# Reading a Nanobody Interface on Endoribonuclease L-PSP

The starting design was a 121-residue nanobody that sat against an archaeal endoribonuclease L-PSP, using all three of its CDR loops.

Target sequence: MQEITTDDVPEALGPYSQGIVSGDTVHVSGKTGVDPDTGEAPESVAEQTTQTLANVATVLKAAGTTANAIVTATVYITDMDDYDAVNEAYRSFLSEPYPARTCVEVSRLPAPLDVEITVTAELNDD

Starting nanobody: QVQLVESGGGLVQAGGSLRLSCAASGFTYSIYRMAWYRQAPGKEREWVAAIYIGIGLTRYADSVKGRFTISRDNAKNTVYLQMNSLKPEDTAVYYCNVKTITSDTDSENYWGQGTQVTVSA

Predicted structure:
Amino acid sequence: MQEITTDDVPEALGPYSQGIVSGDTVHVSGKTGVDPDTGEAPESVAEQTTQTLANVATVLKAAGTTANAIVTATVYITDMDDYDAVNEAYRSFLSEPYPARTCVEVSRLPAPLDVEITVTAELNDD
Amino acid sequence: QVQLVESGGGLVQAGGSLRLSCAASGFTYSIYRMAWYRQAPGKEREWVAAIYIGIGLTRYADSVKGRFTISRDNAKNTVYLQMNSLKPEDTAVYYCNVKTITSDTDSENYWGQGTQVTVSA
Repeated sequence: MQEITTDDVPEALGPYSQGIVSGDTVHVSGKTGVDPDTGEAPESVAEQTTQTLANVATVLKAAGTTANAIVTATVYITDMDDYDAVNEAYRSFLSEPYPARTCVEVSRLPAPLDVEITVTAELNDD
Repeated sequence: QVQLVESGGGLVQAGGSLRLSCAASGFTYSIYRMAWYRQAPGKEREWVAAIYIGIGLTRYADSVKGRFTISRDNAKNTVYLQMNSLKPEDTAVYYCNVKTITSDTDSENYWGQGTQVTVSA
């Protein structure tokens, strides 16, 4: 088990790693739409989703893989009425075949924000 | 222009050692994985070893574990394969492979021309 750490995503604010490599699998902790350079998140859900996926991809790249290697994704949103906006940003970011996915509505997310995504990915194509 | 230059191949007796080098130059995108593959006559190319640049993780095919060591010179973008206890079964053309990240979702593979390793009984 090997920790993934990068300065290019928001620092972990608790007892968790930004990501973990175990065997052939990369596990990425939940990311939100916080811009690592400014410390702020966009107001729109679509832009939060894009920034969230960019933060996920940054951790994946630090591990030596990319977002096209994502196998599973869990999407947490605070308002199911945002589902179509989240899907559109998500679709624009990723390529087929899409990851296996769960999307659920939750009461709130940290900070507070409107979207959080955690993923697993393949370390590579050996 | 991108270049991968392998060296260090040659003829060696079983039980001997060789050290392969691959120098990578001309890349405009970040290199995130450097690896060695091999192809024996009449067989498909097979993966041998890899190093993941960001996390420093090294991985090996089962057939070479304990005999081969992959390592990297960070300053020179050069990857090495130390091959010890060589067997005739290790006879192959050894190829350097580099993977770059070109975007959040895309990567590219680059291949060297290969260096011949021949292990005599």

Residues are numbered sequentially along each chain, without an antibody numbering scheme. All structures and changes in binding described here came from computation, not experiment.

The nanobody's CDR3 lay across two target helices and the loop spanning Gly64 to Thr66. Its Asp104 formed a salt bridge with target Lys61, and its Thr105 backbone hydrogen-bonded to target Thr66 and Asn68. CDR1 met target Gly64 through Tyr32. CDR2 reached the target's first strand through Ile55, while its Arg59 paired with target Asp24.

Each variant was compared with the reference, the best design up to that point. Changes always name nanobody residues.

## 1. Ile55Leu

Ile55, in CDR2, rested against target Ala63 and hydrogen-bonded through its backbone to target Gln2. With leucine there, the nanobody was a poorer predicted binder. It could not be placed reliably on the target, so the new contacts are unknown. Leucine is the same size as isoleucine but branches farther from the backbone, which suggests that shape matters here as well as hydrophobicity.

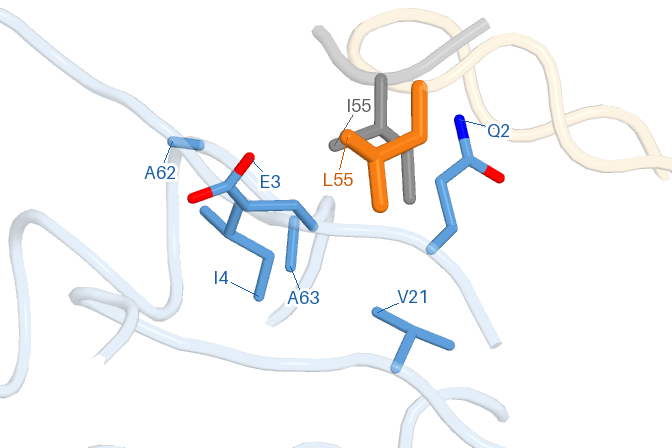
Ile55Leu near target Gln2, Ile4 and Ala63, with the old side chain gray, the new one orange and target residues blue. Here and below, any dashes link polar atoms that lie close in one sampled model; only those that persist from model to model count as bonds in the text.

## 2. Tyr52Phe, Arg59His, Ile101Thr and Asp104Glu

In CDR2, Tyr52 lay against target Gly64 and Leu123, and Arg59 paired with target Asp24. In CDR3, Ile101 touched target Lys61 and Thr66. Asp104 combined its salt bridge with contacts to target Ala57 and Phe93 and a backbone hydrogen bond to target Ala67.

This variant was a far poorer predicted binder, with no trustworthy placement. Histidine is usually uncharged and glutamate is longer than aspartate, so both salt bridges may have suffered, but no single change can be blamed.

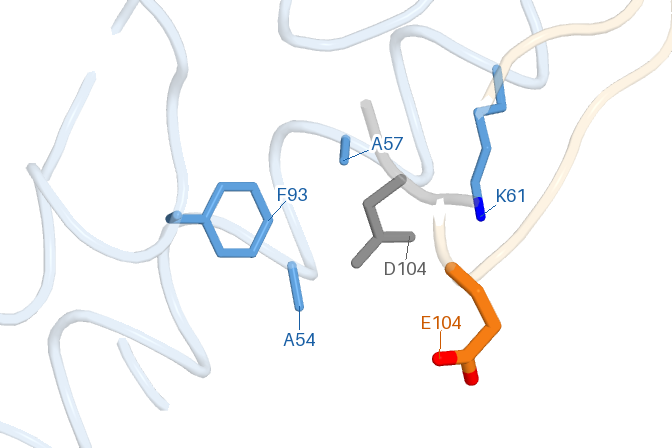
Asp104Glu beside target Ala54, Ala57, Lys61 and Phe93, with the variant laid onto the earlier design's pose.

## 3. Gly54Val and Asp106Glu

Gly54, in CDR2, only grazed target Ala62, and Asp106, in CDR3, brushed target Thr66 and Asn68. Together the changes gave a better predicted binder, which became the reference.

Val54 now nestled against target Ala62, while Glu106 stayed peripheral. The nanobody's Ile55 gained contacts with target Gln2 and Ile4, and its Lys99 hydrogen-bonded to the backbone of target Gly64. Added nonpolar contact is a plausible explanation, although neither change was tested alone.

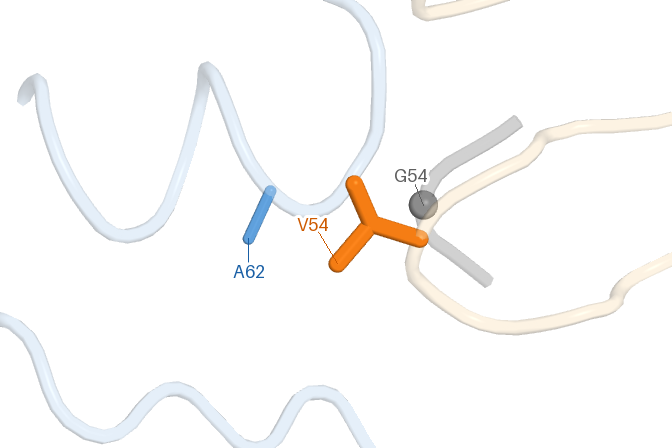
Gly54Val next to target Ala62.

## 4. Ile101Pro

Ile101 lay in CDR3 against target Lys61, Gly64, Thr65 and Thr66. Proline made the nanobody a much better predicted binder, and this variant took over as the reference.

Pro101 touched the same residues. Elsewhere, the nanobody's Tyr32 gained contact with target Ala62, and its Arg33 reached target Asn124 and the backbone of target Asp125, while its Lys99 lost the bond to target Gly64. Proline restricts the backbone, so it may have held CDR3 in a shape that seated the other loops better.

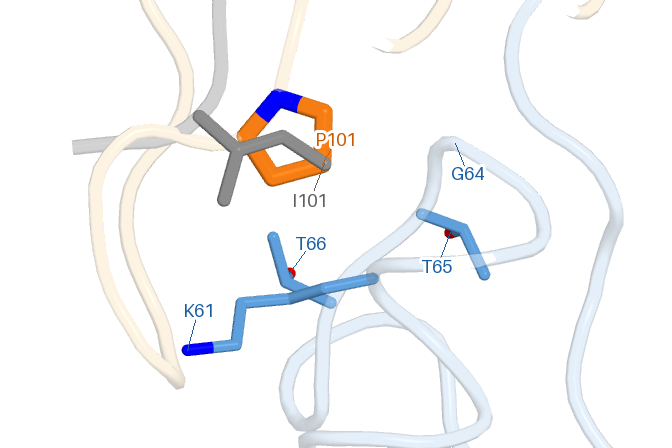
Ile101Pro against target Lys61, Gly64, Thr65 and Thr66.

## 5. Tyr52His, Ser103Asn, Asp104Asn and Ser107Thr

Tyr52 now lay on target Leu123 and hydrogen-bonded to target Asp126 and the backbone of target Asn124. Asp104 still paired with target Lys61. Ser103 and Ser107, also in CDR3, skimmed target Thr66, with Ser103 near Lys61 too.

A far poorer predicted binder resulted, and its position was uncertain. Asparagine lacks the charge for a salt bridge and histidine lacks tyrosine's reach. Either loss could have contributed.

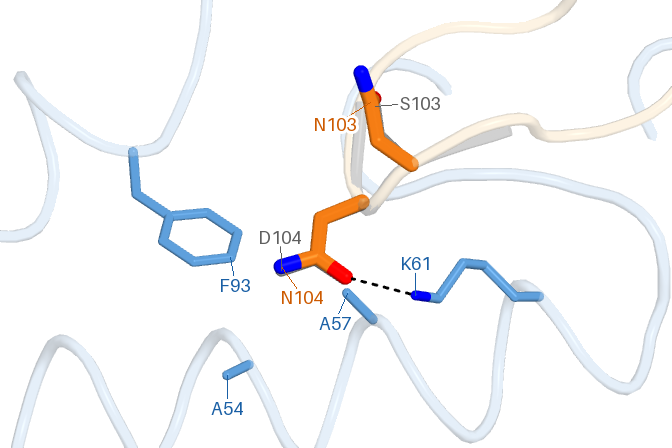
Asp104Asn and Ser103Asn near target Ala54, Ala57, Lys61 and Phe93.

## 6. Thr100Ser

Thr100, in CDR3, made only glancing contact with target Asn124. Removing its methyl group left a poorer predicted binder. Ser100 had no consistent contact with the target, but so small a loss hardly explains the result. Threonine's branching may help shape the loop.

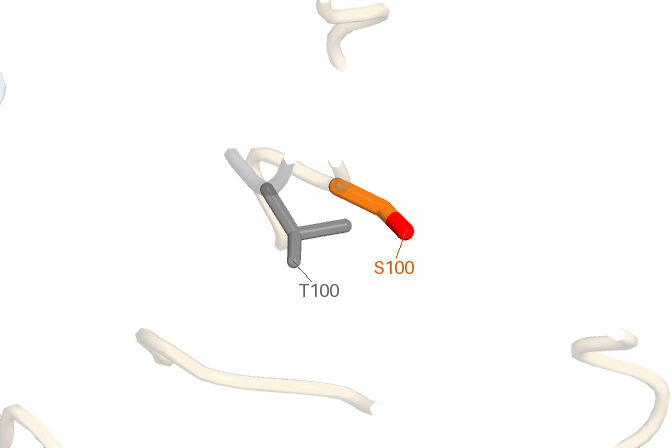
Thr100Ser, with no target residue close enough to be drawn.

## 7. Tyr52Arg, Val54Pro, Ser103Thr and Glu106Lys

Tyr52 engaged target Leu123, Asn124 and Asp126, and Val54 sat on target Ala62. Ser103 and Glu106 were at the fringe, near target Thr66. The combination was a poorer predicted binder than the reference.

Arg52 formed a salt bridge with target Asp125, bonded to the backbone of target Gly64 and still touched target Leu123. Pro54 stayed on target Ala62, and Thr103 and Lys106 remained marginal. However, the nanobody's Tyr32 slid from target Lys61 and Ala62 to the adjoining loop, and its Arg33 no longer lay against target Asn124. The new salt bridge apparently did not make up for these disturbances.

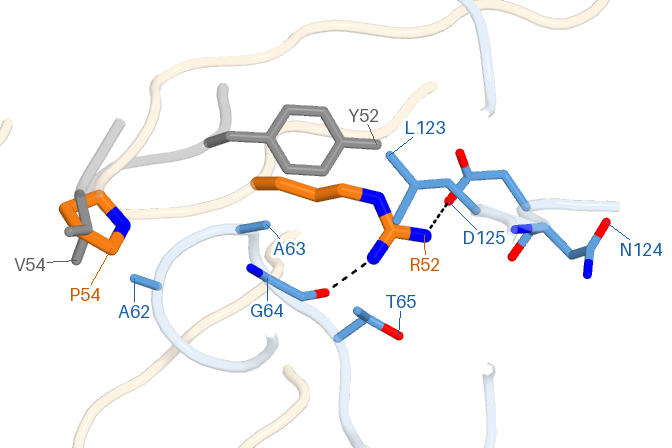
Tyr52Arg and Val54Pro among target Ala62, Gly64, Leu123 and Asp125.

## 8. Thr100Ser and Ser107Thr

Thr100 lightly touched target Asn124, and Ser107 lightly touched target Thr66. As a predicted binder, this variant was about equal to the reference, which was retained. Ser100 again lost contact, while Thr107 brushed both of those target residues. Since Thr100Ser alone had been unfavorable, Thr107 may have compensated for it.

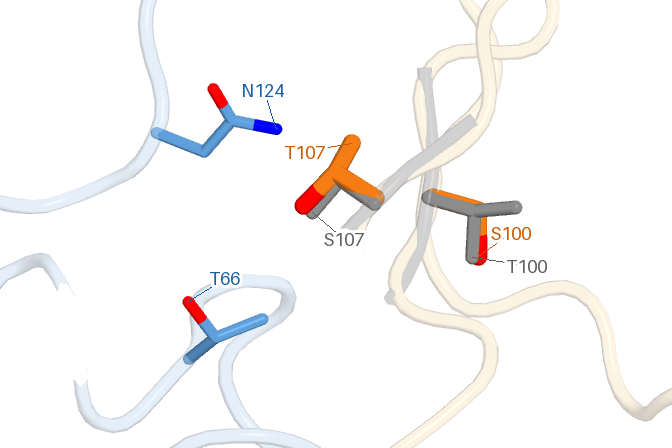
Ser107Thr and Thr100Ser, with target Thr66 and Asn124.

## 9. Ser30Pro and Thr100Ser

Ser30, in CDR1, had no lasting target contact, and Thr100 sat just within reach of target Asn124. The pair yielded a poorer predicted binder.

Neither new residue engaged the target. The nanobody's Ile55 traded target Ala63 for Val21, its Arg33 lost the bond to target Asp125, and its Lys99 bonded to target Asn124 by side chain instead of backbone. The outcome resembled Thr100Ser alone, so there was no clear case against Pro30.

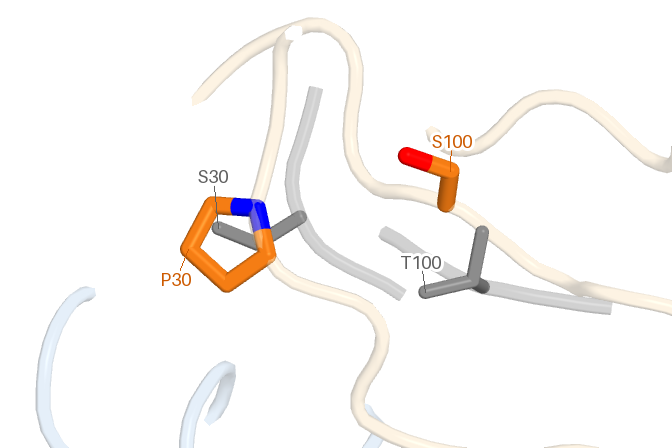
Thr100Ser and Ser30Pro, with no target residue near enough to appear.

## 10. Asp104Ile

Asp104 sat by target Ala57 and Phe93, with its charge against target Lys61 and its backbone bonded to target Ala67. The isoleucine variant was a much poorer predicted binder and had no dependable pose.

Despite the nonpolar neighbors, this spot seems to need a short acidic side chain. The variants containing glutamate or asparagine here fit that reading, though both carried other changes.

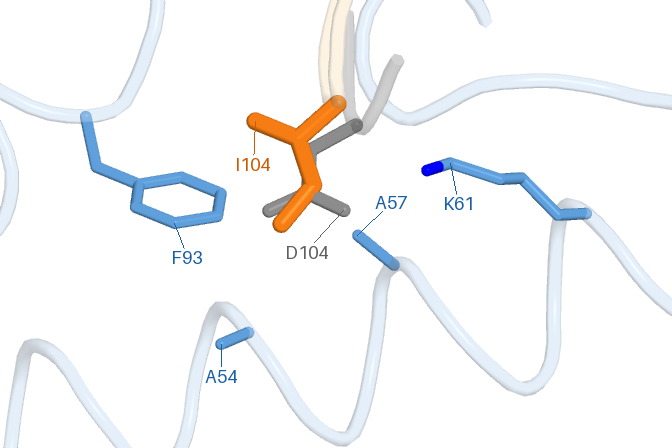
Asp104Ile beside target Ala54, Ala57, Lys61 and Phe93.

## 11. Tyr29Ser, Ser30Pro, Ser107Thr and Asn109Thr

Tyr29 and Ser30 in CDR1 and Asn109 in CDR3 had no regular target contacts, while Ser107 grazed target Thr66. This set produced a better predicted binder and was carried forward as the reference.

Of the new residues, only Thr107 reached the target, lightly touching Thr66 and Asn124. The nanobody's Arg33 lost its bond to the backbone of target Asp125. These contacts do not explain the gain, which may reflect loop shape and belongs to the set as a whole.

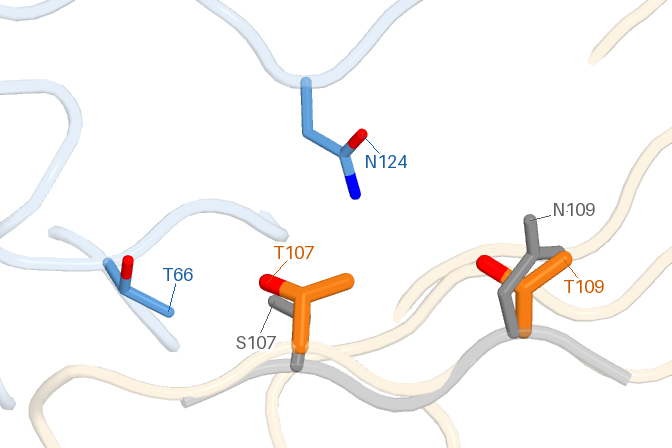
Ser107Thr and Asn109Thr, with target Thr66 and Asn124.

## 12. Ile55Ala

Ile55 fitted against target Gln2, Ile4 and Ala63, with its backbone bonded to Gln2. Trimming it to alanine made a far poorer predicted binder.

Ala55 kept the hydrogen bond but lost the side-chain contacts. The nanobody's Tyr52 gained a bond to target Asp125, and its Lys99 lost a backbone bond to target Asn124. Taken with the leucine result, this suggests that the site needs both isoleucine's bulk and its shape.

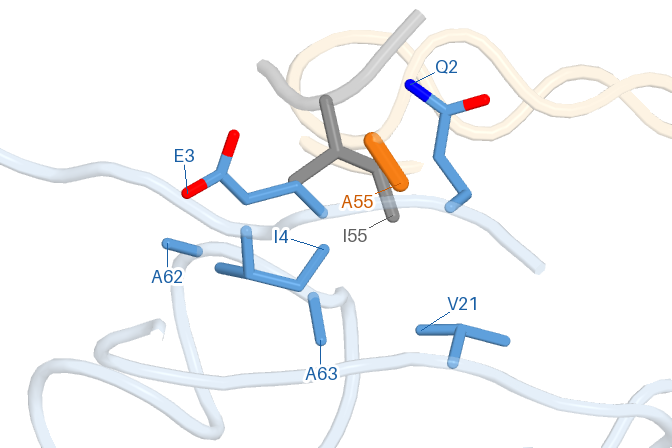
Ile55Ala near target Gln2, Ile4, Val21 and Ala63.

## 13. Tyr32Asn, Arg33His, Leu57Gln and Ser103Gly

In CDR1, Tyr32 covered target Lys61 and Ala62, while Arg33 bonded to the backbone of target Asn124 and formed a salt bridge with target Asp126. Leu57, in CDR2, skimmed target Gln2, Val21 and Leu123, and Ser103 skimmed target Lys61 and Thr66.

The outcome was a much poorer predicted binder, which sat differently on the target. Asn32 and Gln57 found backbone bonds to target Lys61 and Gly23 respectively, but His33 and Gly103 made only faint contact. The nanobody's framework Tyr37 let go of target Asp126, and its Ile55 left target Ile4. Losing aromatic surface and positive charge together probably loosened the fit.

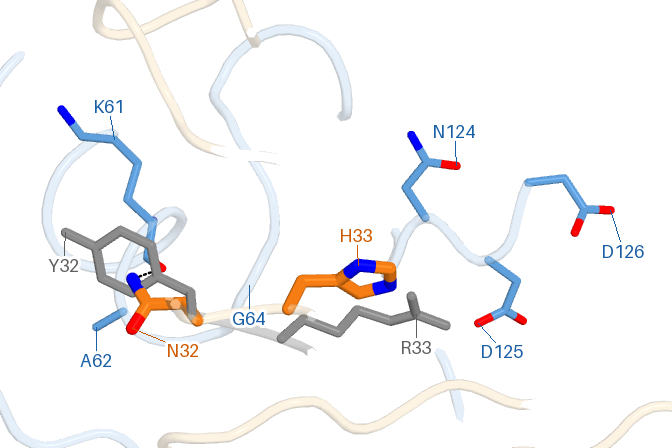
Tyr32Asn and Arg33His near target Lys61, Ala62, Asn124 and Asp126.

## 14. Ile55Glu and Thr100Ser

Ile55 occupied the patch formed by target Gln2, Ile4 and Ala63, and Thr100 grazed target Asn124. This was a far poorer predicted binder, without a reliable placement. A charge on that largely nonpolar patch was probably costly, though Thr100Ser may have added to the loss.

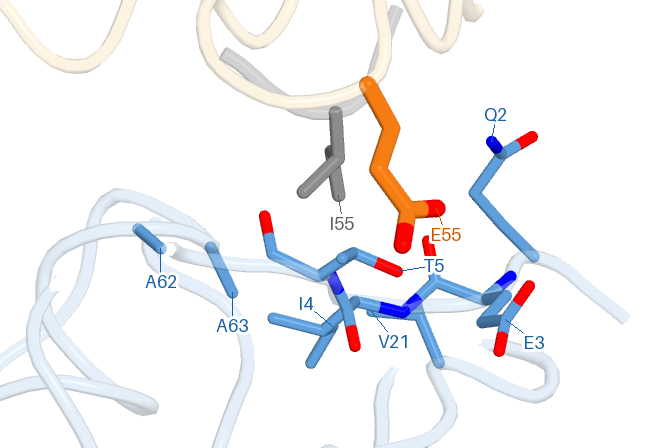
Ile55Glu near target Gln2, Ile4 and Ala63, with the variant overlaid on the earlier design's pose.

## 15. Glu106Ser

Glu106 lay at the edge of the interface, just reaching target Thr66. With serine, the nanobody was neither a better nor a poorer predicted binder, and the reference stood. Ser106 made similarly light contact, although the nanobody's Thr105 lost its backbone bond to target Thr66. Position 106 appears not to need a charge.

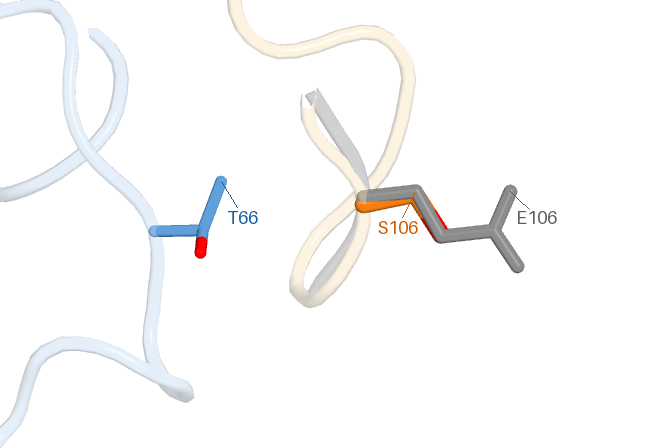
Glu106Ser beside target Thr66.

## The final design and what the target wants

The best design overall was variant 11, a far better predicted binder than the start, with a confidently modelled interface. It carried Tyr29Ser, Ser30Pro, Gly54Val, Ile101Pro, Asp106Glu, Ser107Thr and Asn109Thr.

Final nanobody: QVQLVESGGGLVQAGGSLRLSCAASGFTSPIYRMAWYRQAPGKEREWVAAIYIVIGLTRYADSVKGRFTISRDNAKNTVYLQMNSLKPEDTAVYYCNVKTPTSDTETETYWGQGTQVTVSA

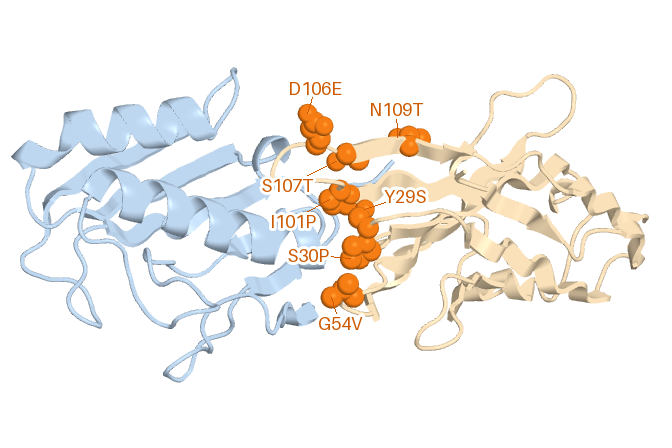
The whole final complex, with the target pale blue, the nanobody pale orange and side chains that differ from the start as orange spheres.

Single changes gave the clearest lessons. The predictions favor isoleucine at nanobody position 55 against target Gln2, Ile4 and Ala63, proline at 101 against the target's Gly64 to Thr66 loop, and aspartate at 104 beside target Lys61. They also prefer threonine to serine at 100.

Less directly, they favor the nanobody's Tyr32 and Val54 over target Ala62, and its Tyr52 against target Leu123 and Asn124. The target's acidic residues were met by positive side chains, with nanobody Arg33 at Asp126 and Arg59 at Asp24. The nanobody's Tyr37, Trp47 and Lys99 also gathered around the target's C-terminal tail, and its Thr105 bonded to target Thr66 and Asn68, but these four were never varied.

Nanobody position 106 looks tolerant. The predictions argue against shrinking, reshaping or charging its Ile55, removing the charge from its Asp104, or replacing several of its large contact residues at once.